# Shaping a nanobody against acylphosphatase

The surface this nanobody covers on acylphosphatase is the exposed face of a helix and the loops beside it, a mixture of aromatic rings, prolines, open backbone and charged side chains.

Target sequence: MRDEGTRRVRVLVSGQVQGVFFRATCAHEAEDAGVSGWVRNRSDGRVEAVFEGRPPAVAHMVAWMRHGPPEARVDAVAVSEEPAVEEPAAEAAPGGRSPSRPGTRAASEPAAGAHGFVVLR

Starting nanobody: QVQLQESGGGLVQAGGSLRLSCAASGNVSSSMPMGWYRQAPGKEREFVAGIVRGFIEYADSVKGRFTISRDNAKNTVYLQMNSLKPEDTAVYYCAAFPSGSREVYWGQGTQVTVSS

Co-folded model of the target and the binder:
């Protein structure tokens, strides 16, 4: 694929991962690596993130998620590949993956854009 | 190669306040993540509060009572602790996590003791 320069993954981590500075440090690491996406705490106690960017940078983020910040204890990491939604410098995708047009979780999942990385509530 | 020096710990009565400081030196940047952790006797070290760039995060047990802030010119992070409870008694550690190094640097810790 000519545009092998864009990879998107969804990562779920389990363990003692909430309330341990995971989201903020994840966002910092992503920004430094040039990775777009977001991170949030889930109500089930997991941390969920989406990373989109160059494959080596995305791989770096996945590796980082296996350990997290100090005093986090990561018990399991689930990684799912997704079709890239972020187009280089392009408009938002016509829809498809996470963003749903009508009446779903729109407010909690911003489209990954050229703006970098977002910490969700 | 980051050195961290905590100060401001001490003995305080329940309901009182303390302000901890953590000065970072060595190979530092104003955007590096820094945070406070604490360890009470017989317990594991736990996260208290952290700051990186525009993000601030608190442990649930301290939210509303503790405030973290940073003085970028001095590479110093502060923890204002209000409404202290005996359960806050612990050694408080400062930590820094410079990007790209994957190392975590810890201070020596400062004792906070809250008497009832």
């Amino acid at each position: 694929m000519r545009d092998e320069g864009t990879r998107r993954v969804r990562v779920l981590v389990s363990g003692q991962v909430q309330g341990v500075f995971f989201r903020a440090t994840c966002a910092h690491e992503a920004e430094d690596a040039g990775v777009s996406g977001w991170v949030r705490n889930r109500s089930d106690g997991r941390v969920e993130a989406v990373f989109e960017g160059r494959p080596p940078a995305v791989a770096h983020m996945v590796a980082w998620m296996r350990h997290g910040p100090p005093e986090a204890r990561v018990d399991a990491v689930a990684v799912s590949e997704e079709p890239a939604v972020e187009e280089p410098a392009a408009e938002a995708a016509p829809g498809g993956r996470s963003p749903s047009r009508p009446g779903t979780r729109a407010a909690s999942e911003p489209a990954a854009g050229a703006h970098g990385f977002v910490v969700l509530r | 190669q980051v050195q961290l020096q905590e100060s401001g710990g001490g003995l305080v009565q329940a309901g009182g306040s303390l302000r901890l400081s953590c000065a970072a030196s060595g190979n530092v940047s104003s955007s590096m993540p820094m945070g406070w952790y604490r360890q009470a006797p017989g317990k594991e070290r736990e996260f208290v509060a952290g700051i990186v760039r525009g993000f601030i995060e608190y442990a649930d047990s301290v939210k509303g009572r503790f405030t973290i802030s940073r003085d970028n010119a001095k590479n110093t992070v502060y923890l204002q602790m209000n409404s202290l409870k005996p359960e806050d008694t612990a050694v408080y550690y400062c930590a820094a996590f410079p990007s790209g190094s994957r190392e975590v640097y810890w201070g020596q810790g400062t004792q906070v003791t809250v008497s009832s």

All structures and outcomes here are computed, and none comes from an experiment. Residues are numbered sequentially along each chain, not by an antibody scheme. Every change is in the binder, and each variant is compared with the parent sequence, meaning the best design so far.

## 1. G50->M + R102->L

Does the G50->M + R102->L variant bind more tightly than the parent sequence? No, far less tightly, the prediction says. In the binder, G50 of CDR2 only grazes target F21, and R102 of CDR3 has no stable partner. The variant cannot be placed reliably, perhaps because methionine needs room that glycine does not.

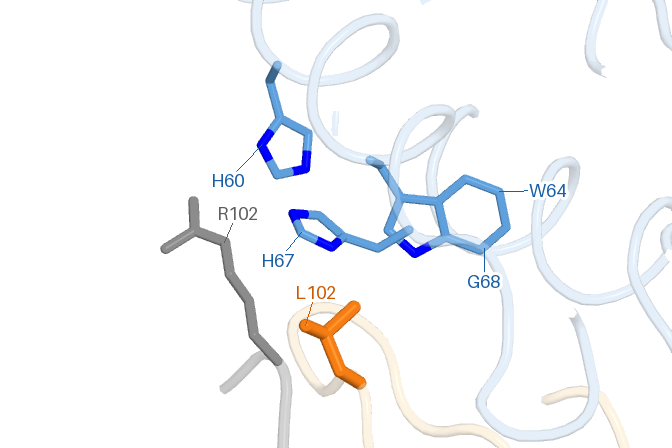
R102->L near target H60, W64, H67 and G68, with the old side chain gray, the new one orange and target residues blue. In every panel, a dashed line is a polar contact in that particular model; only those that persist from model to model count as bonds in the text.

## 2. P33->Y + F97->E

Is P33->Y + F97->E worth pursuing? No, it is predicted to bind much worse. P33 in the binder's CDR1 rests on target H28, while F97 in CDR3 lies against target F21, T25, P69 and P70. No convincing complex remains, plausibly because glutamate brings a charge onto a largely nonpolar patch, though the bulky tyrosine may contribute.

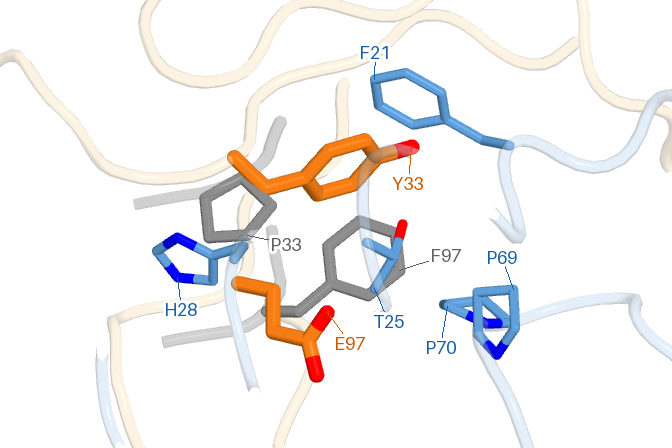
P33->Y + F97->E with target F21, T25, H28, P69 and P70.

## 3. E57->N + S99->R

Does E57->N + S99->R leave affinity intact? No, predicted affinity drops steeply, and the binder's position becomes uncertain. Its E57, in CDR2, normally hydrogen-bonds to the backbone of target F21 and A24 and forms a salt bridge with R23. Its S99, in CDR3, hydrogen-bonds to target H28. Asparagine, shorter than glutamate and neutral, probably cannot maintain the CDR2 network.

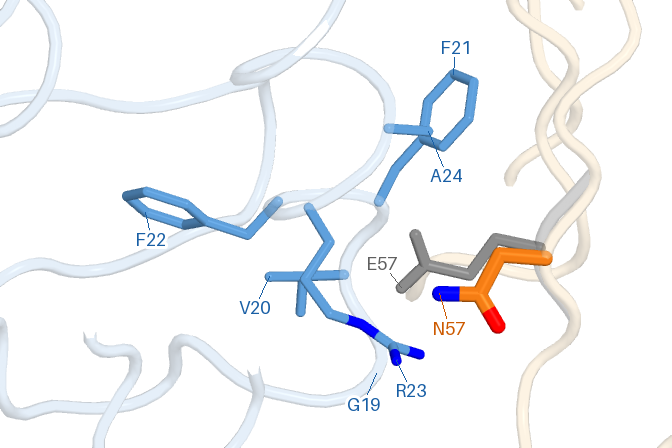
E57->N, laid onto the parent's pose, beside target G19 through A24.

## 4. M32->G + R102->N

Is the effect of M32->G + R102->N on affinity positive, negative or null? About null, as modelled, so the parent sequence stays. Neither original residue holds the target steadily. The new CDR1 glycine brushes target H28, and the asparagine finds no lasting partner. Elsewhere, binder P33 gains target F21, while binder F55 loses target A27 and E57 loses its bond to target A24.

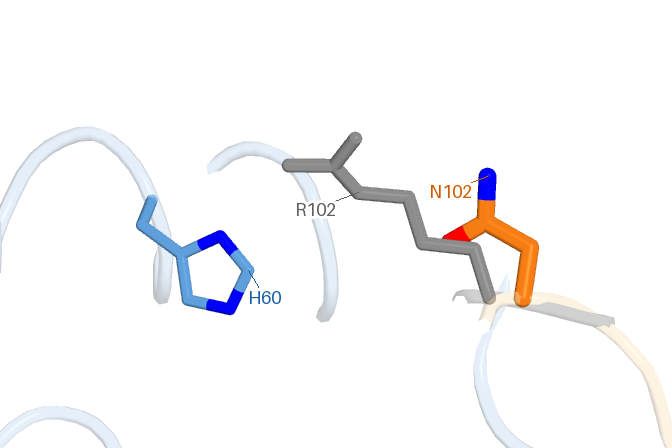
R102->N near target H60.

## 5. R53->K + E57->L

Does R53->K + E57->L leave binding unchanged? No, predicted binding goes far down, with no dependable pose. Binder R53, in CDR2, forms a salt bridge with target E31, and lysine at least keeps that charge. Leucine is the likelier problem, since its side chain can neither hydrogen-bond to the target backbone nor pair with R23.

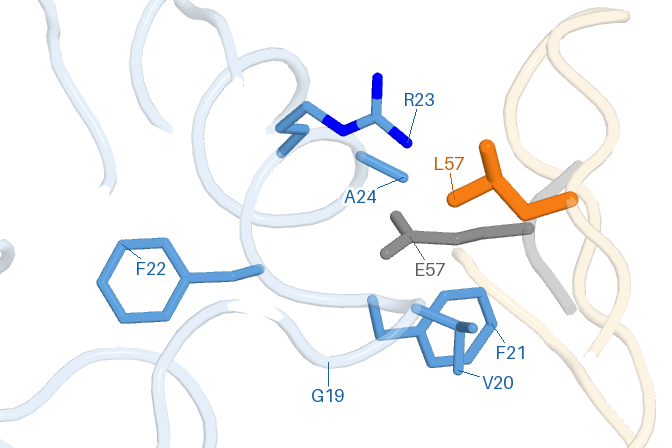
E57->L beside target G19 through A24.

## 6. S31->K + E57->W

True or false: S31->K + E57->W binds less tightly than the parent sequence? True, by a wide predicted margin. Binder S31, in CDR1, only skims target H28, so it has little contact to lose. Tryptophan replaces the compact carboxylate of E57 with a large ring, which may explain why no clear binding mode emerges.

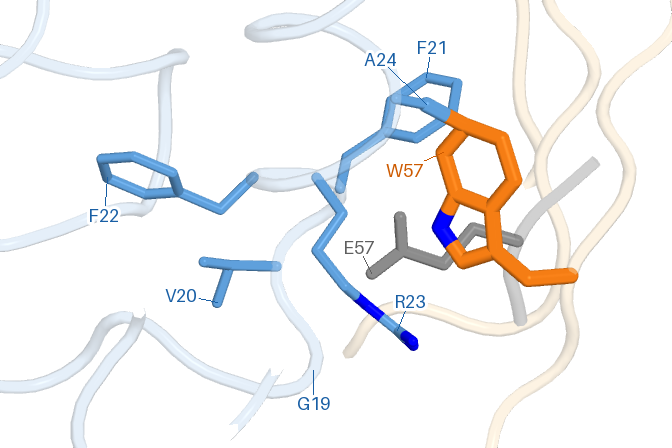
E57->W beside target G19 through A24.

## 7. R53->L + F97->E

Does R53->L + F97->E bind more tightly than the parent sequence? No, it is expected to bind far less tightly. The variant removes both the charge facing target E31 and the ring covering target F21, T25 and the two prolines. Without a trustworthy complex, the two costs cannot be separated.

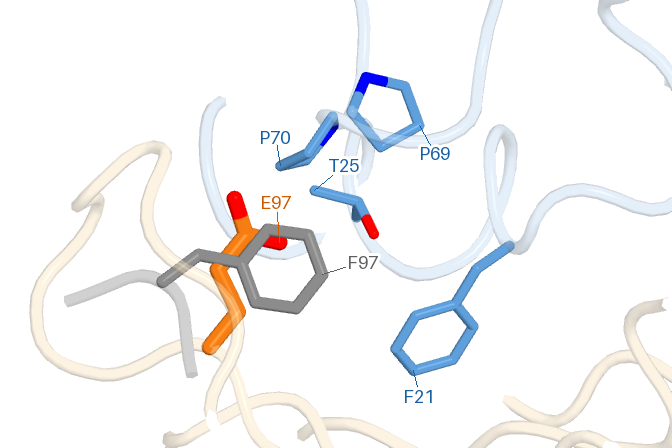
F97->E with target F21, T25, P69 and P70.

## 8. E57->N + F97->M

Is E57->N + F97->M worth pursuing? No, modelled binding is much worse, and the pose is unresolved. Methionine keeps binder position 97 nonpolar but offers target F21 no flat ring. Because the glutamate that grips the target backbone also goes, this says little about methionine alone.

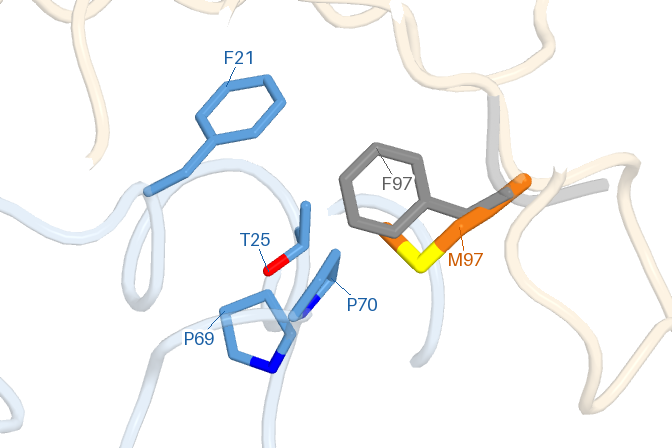
F97->M, laid onto the parent's pose, with target F21, T25, P69 and P70.

## 9. S31->D + R53->L

Does S31->D + R53->L leave affinity intact? Yes, predicted affinity is about the same, and neither change is kept. Binder D31 now lies against target H28 and makes a backbone hydrogen bond with it. L53 gives up the salt bridge to target E31, and binder E57 loses its bridge to target R23. Either these bridges matter little or the new contact compensates.

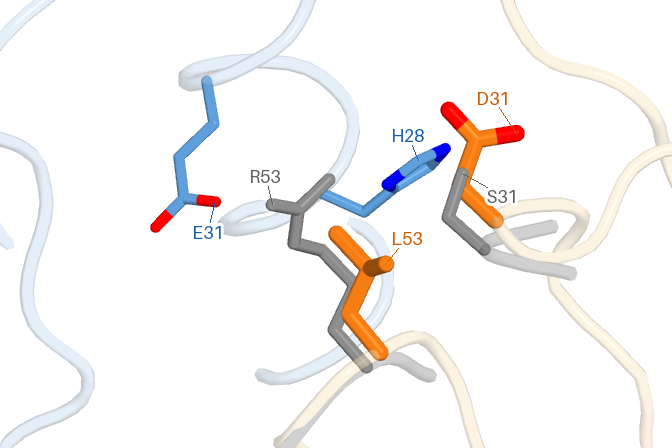
S31->D + R53->L with target H28 and E31.

## 10. G50->L + R53->K

Is the effect of G50->L + R53->K positive, negative or null? Strongly negative in the prediction, which finds no settled complex. Lysine preserves the charge opposite target E31, whereas leucine adds bulk close to target F21. As with methionine earlier, crowding at binder position 50 is a reasonable inference.

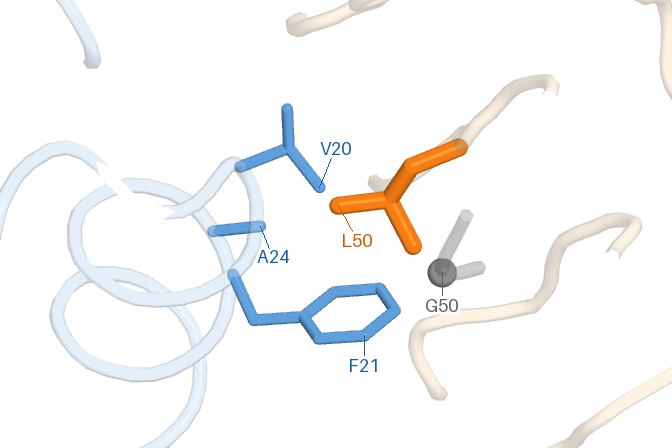
G50->L with target V20, F21 and A24.

## 11. R53->V + S99->K

Does R53->V + S99->K leave binding unchanged? No, predicted binding goes up, and this becomes the parent sequence. Valine abandons the salt bridge to target E31, while lysine lays its long chain against target H28 in place of serine's hydrogen bond.

The binder also shifts. Its P33 reaches target F21, its G54 makes a backbone hydrogen bond to target R121, and its F55 trades target A27 for R23, while its V52 leaves target A24 and H28. The gain may come from this reseating as much as from either side chain.

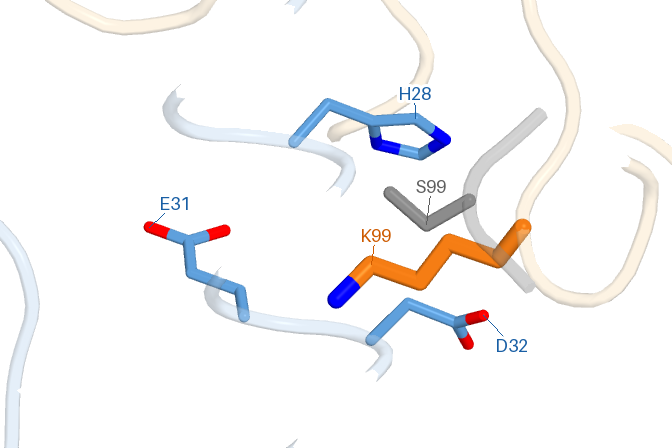
S99->K, with the old binder laid onto the new pose, near target H28, E31 and D32.

## 12. K99->T + V104->A

True or false: K99->T + V104->A binds less tightly than the parent sequence? True, according to the prediction. In CDR3, threonine contacts target D32 instead of H28, and alanine scarcely reaches target P70, where valine sits snugly. Binder G54 and F55 also lose target R121. The shorter side chains seem to cover this surface less well.

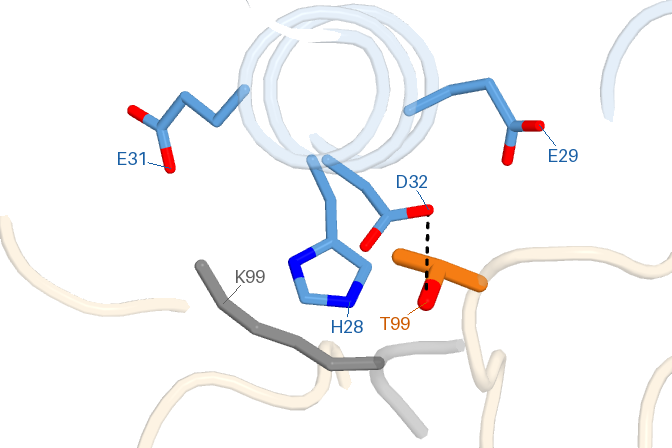
K99->T with target H28, E29, E31 and D32.

## 13. F55->Q + P98->I

Does F55->Q + P98->I bind more tightly than the parent sequence? No, less tightly, as computed. Binder F55, in CDR2, spreads across target R23, A24, V119 and R121, but polar glutamine keeps only V119. In CDR3, positions 97 and 98 both lose backbone hydrogen bonds to target H28, possibly because proline helps hold that loop in shape.

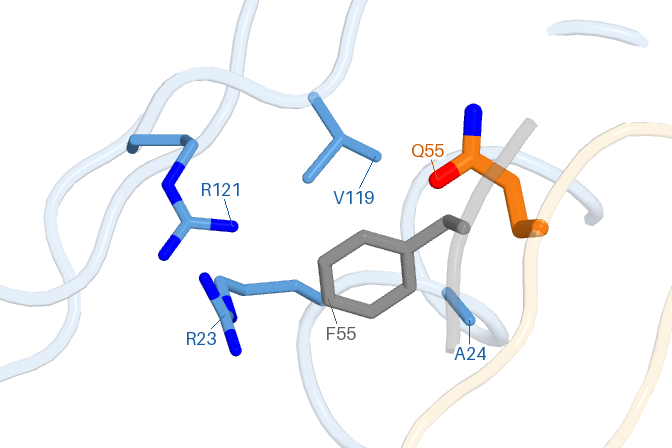
F55->Q with target R23, A24, V119 and R121.

## 14. G50->F + F97->H

Is G50->F + F97->H worth pursuing? No, it is predicted to bind far worse and has no reliable placement. Phenylalanine probably overfills the space beside target F21. Histidine keeps a ring at binder position 97, but a smaller, more polar one that may suit target F21, T25 and P70 poorly.

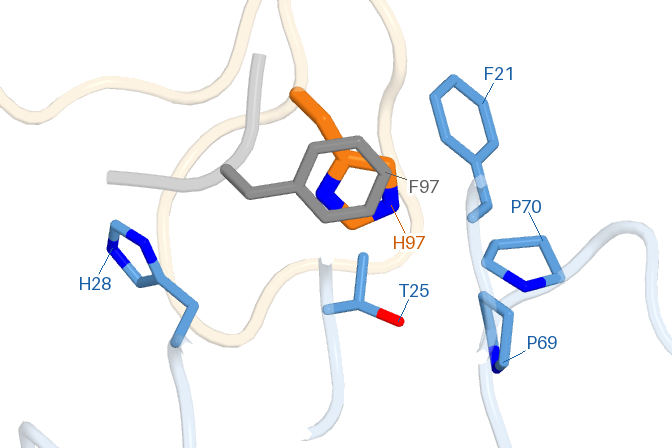
F97->H with target F21, T25, H28, P69 and P70.

## 15. E57->V + F97->N

Does E57->V + F97->N leave affinity intact? No, computed affinity falls sharply. In this parent, binder E57 hydrogen-bonds to the backbone of target G19 and F21 and pairs with R23. The variant puts a nonpolar residue at that polar site and a polar one on the nonpolar patch, a double mismatch that could explain its uncertain pose.

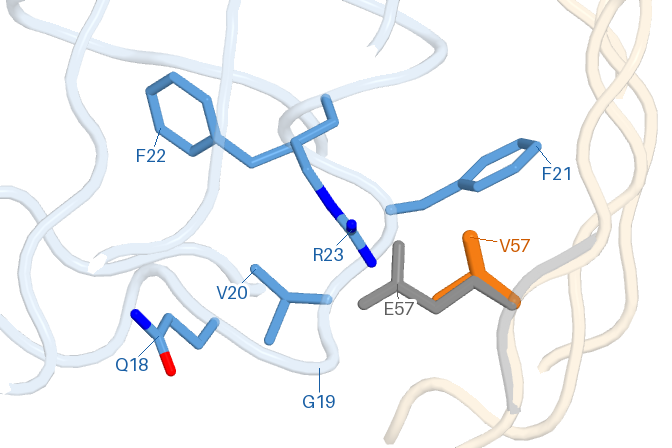
E57->V, laid onto the parent's pose, beside target Q18 through R23.

## 16. F55->M + R102->M

Is the effect of F55->M + R102->M positive, negative or null? Negative for predicted affinity. Binder M55 retains target R23, A24 and V119 but misses R121. Binder R102, unengaged at the start, has a salt bridge to target E29 and a hydrogen bond to H60 in this parent, whereas methionine merely leans on H60. Either loss could matter.

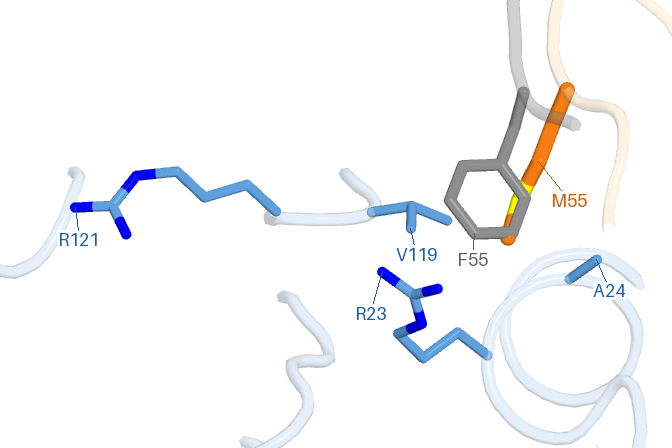
F55->M with target R23, A24, V119 and R121.

## 17. F55->Y + E57->I

Does F55->Y + E57->I leave binding unchanged? No, modelled binding drops a long way, leaving no credible complex. Tyrosine adds only a hydroxyl to the ring facing target A24 and V119. Isoleucine removes the carboxylate that holds the target backbone, so it is the stronger suspect, although tyrosine is untested alone.

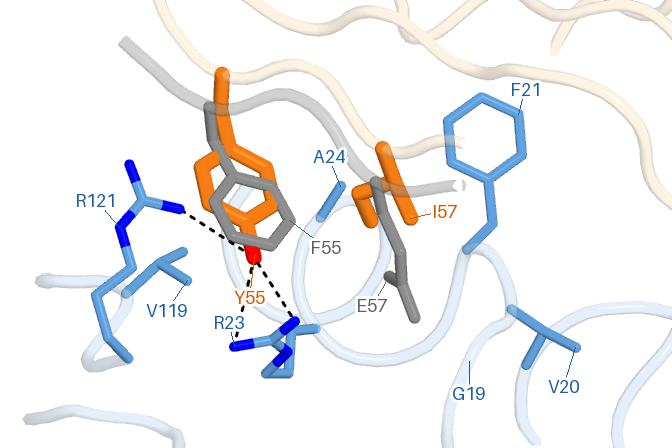
F55->Y + E57->I with target G19, F21, R23, A24, V119 and R121.

## 18. P33->H + I51->W

True or false: P33->H + I51->W binds less tightly than the parent sequence? False; it is predicted to bind more tightly, and both changes carry forward. Histidine keeps proline's contact with target H28 but not with F21. Binder position 51, in CDR2, only grazes target F21 with either side chain.

These local contacts do not explain the gain, but a shift in pose might. Binder V52 now settles against target F21, A24 and T25, although binder Y37, G54 and F55 lose contacts with target P70, R121 and R23, respectively.

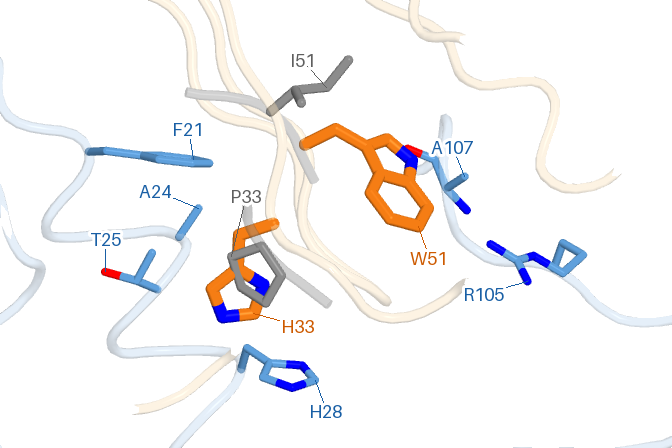
P33->H + I51->W with target F21, A24, T25, H28, R105 and A107.

## 19. S31->R + W51->I

Does S31->R + W51->I bind more tightly than the parent sequence? Yes, more tightly in the prediction, and it is adopted. Where serine has no steady partner, arginine hydrogen-bonds to target H28 and forms a salt bridge with D32. Its length and charge appear well suited to this acidic part of the helix.

Binder H33 takes over target F21 and T25 from binder V52, while V53 loses a backbone hydrogen bond to target H28. The restored isoleucine, like tryptophan, hardly meets target F21, suggesting that the large ring is dispensable.

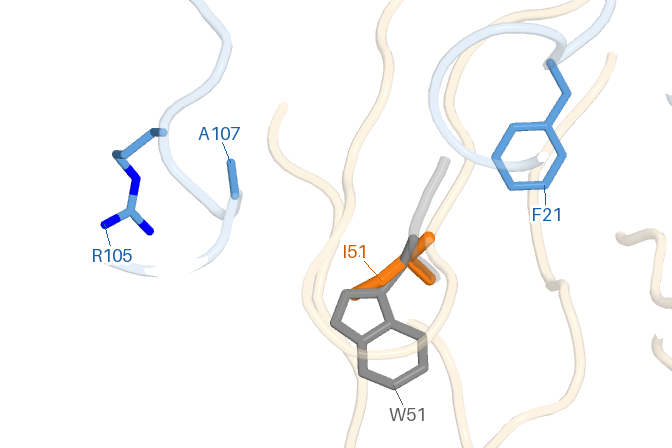
W51->I with target F21, R105 and A107.

## What this target wants

The best design is variant 19, which carries S31->R + P33->H + R53->V + S99->K. Its interface is modelled with confidence, and it is predicted to bind far better than the starting nanobody.

Final sequence: QVQLQESGGGLVQAGGSLRLSCAASGNVSSRMHMGWYRQAPGKEREFVAGIVVGFIEYADSVKGRFTISRDNAKNTVYLQMNSLKPEDTAVYYCAAFPKGSREVYWGQGTQVTVSS

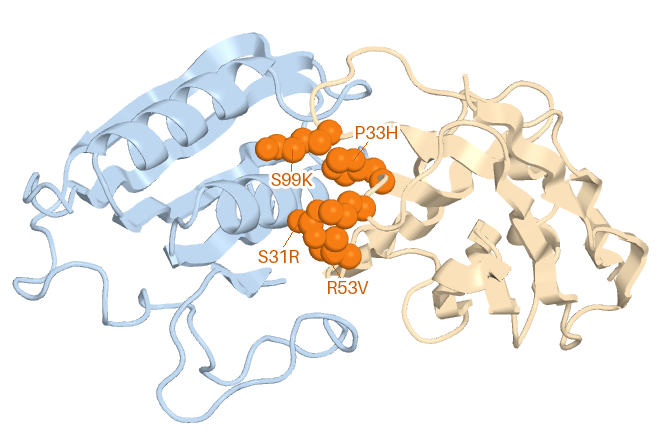
The final complex, with the target pale blue, the binder pale orange and side chains that differ from the start as orange spheres.

The predictions favor a core of glutamate at binder position 57, bonding to the target backbone around R23 and A24, and phenylalanine at 97, covering target F21, T25 and P70. They also favor glycine at 50, probably to leave room for target F21. Every variant that replaces one of these three fares far worse, though always alongside a second change.

Around that core, the favored binder has an aromatic F55 and small nonpolar V52 and V53 along the target helix, H33 against target F21, T25 and H28, and V104 on target P70. Long, positive side chains at 31 and 99 pair with target D32, while binder R102 hydrogen-bonds to the backbone of target G68 and P69. The original salt bridge to target E31 appears expendable.

The predictions argue against adding bulk at binder position 50, removing the carboxylate at 57, giving up the phenylalanines at 55 and 97, or shortening 99 and 104 together.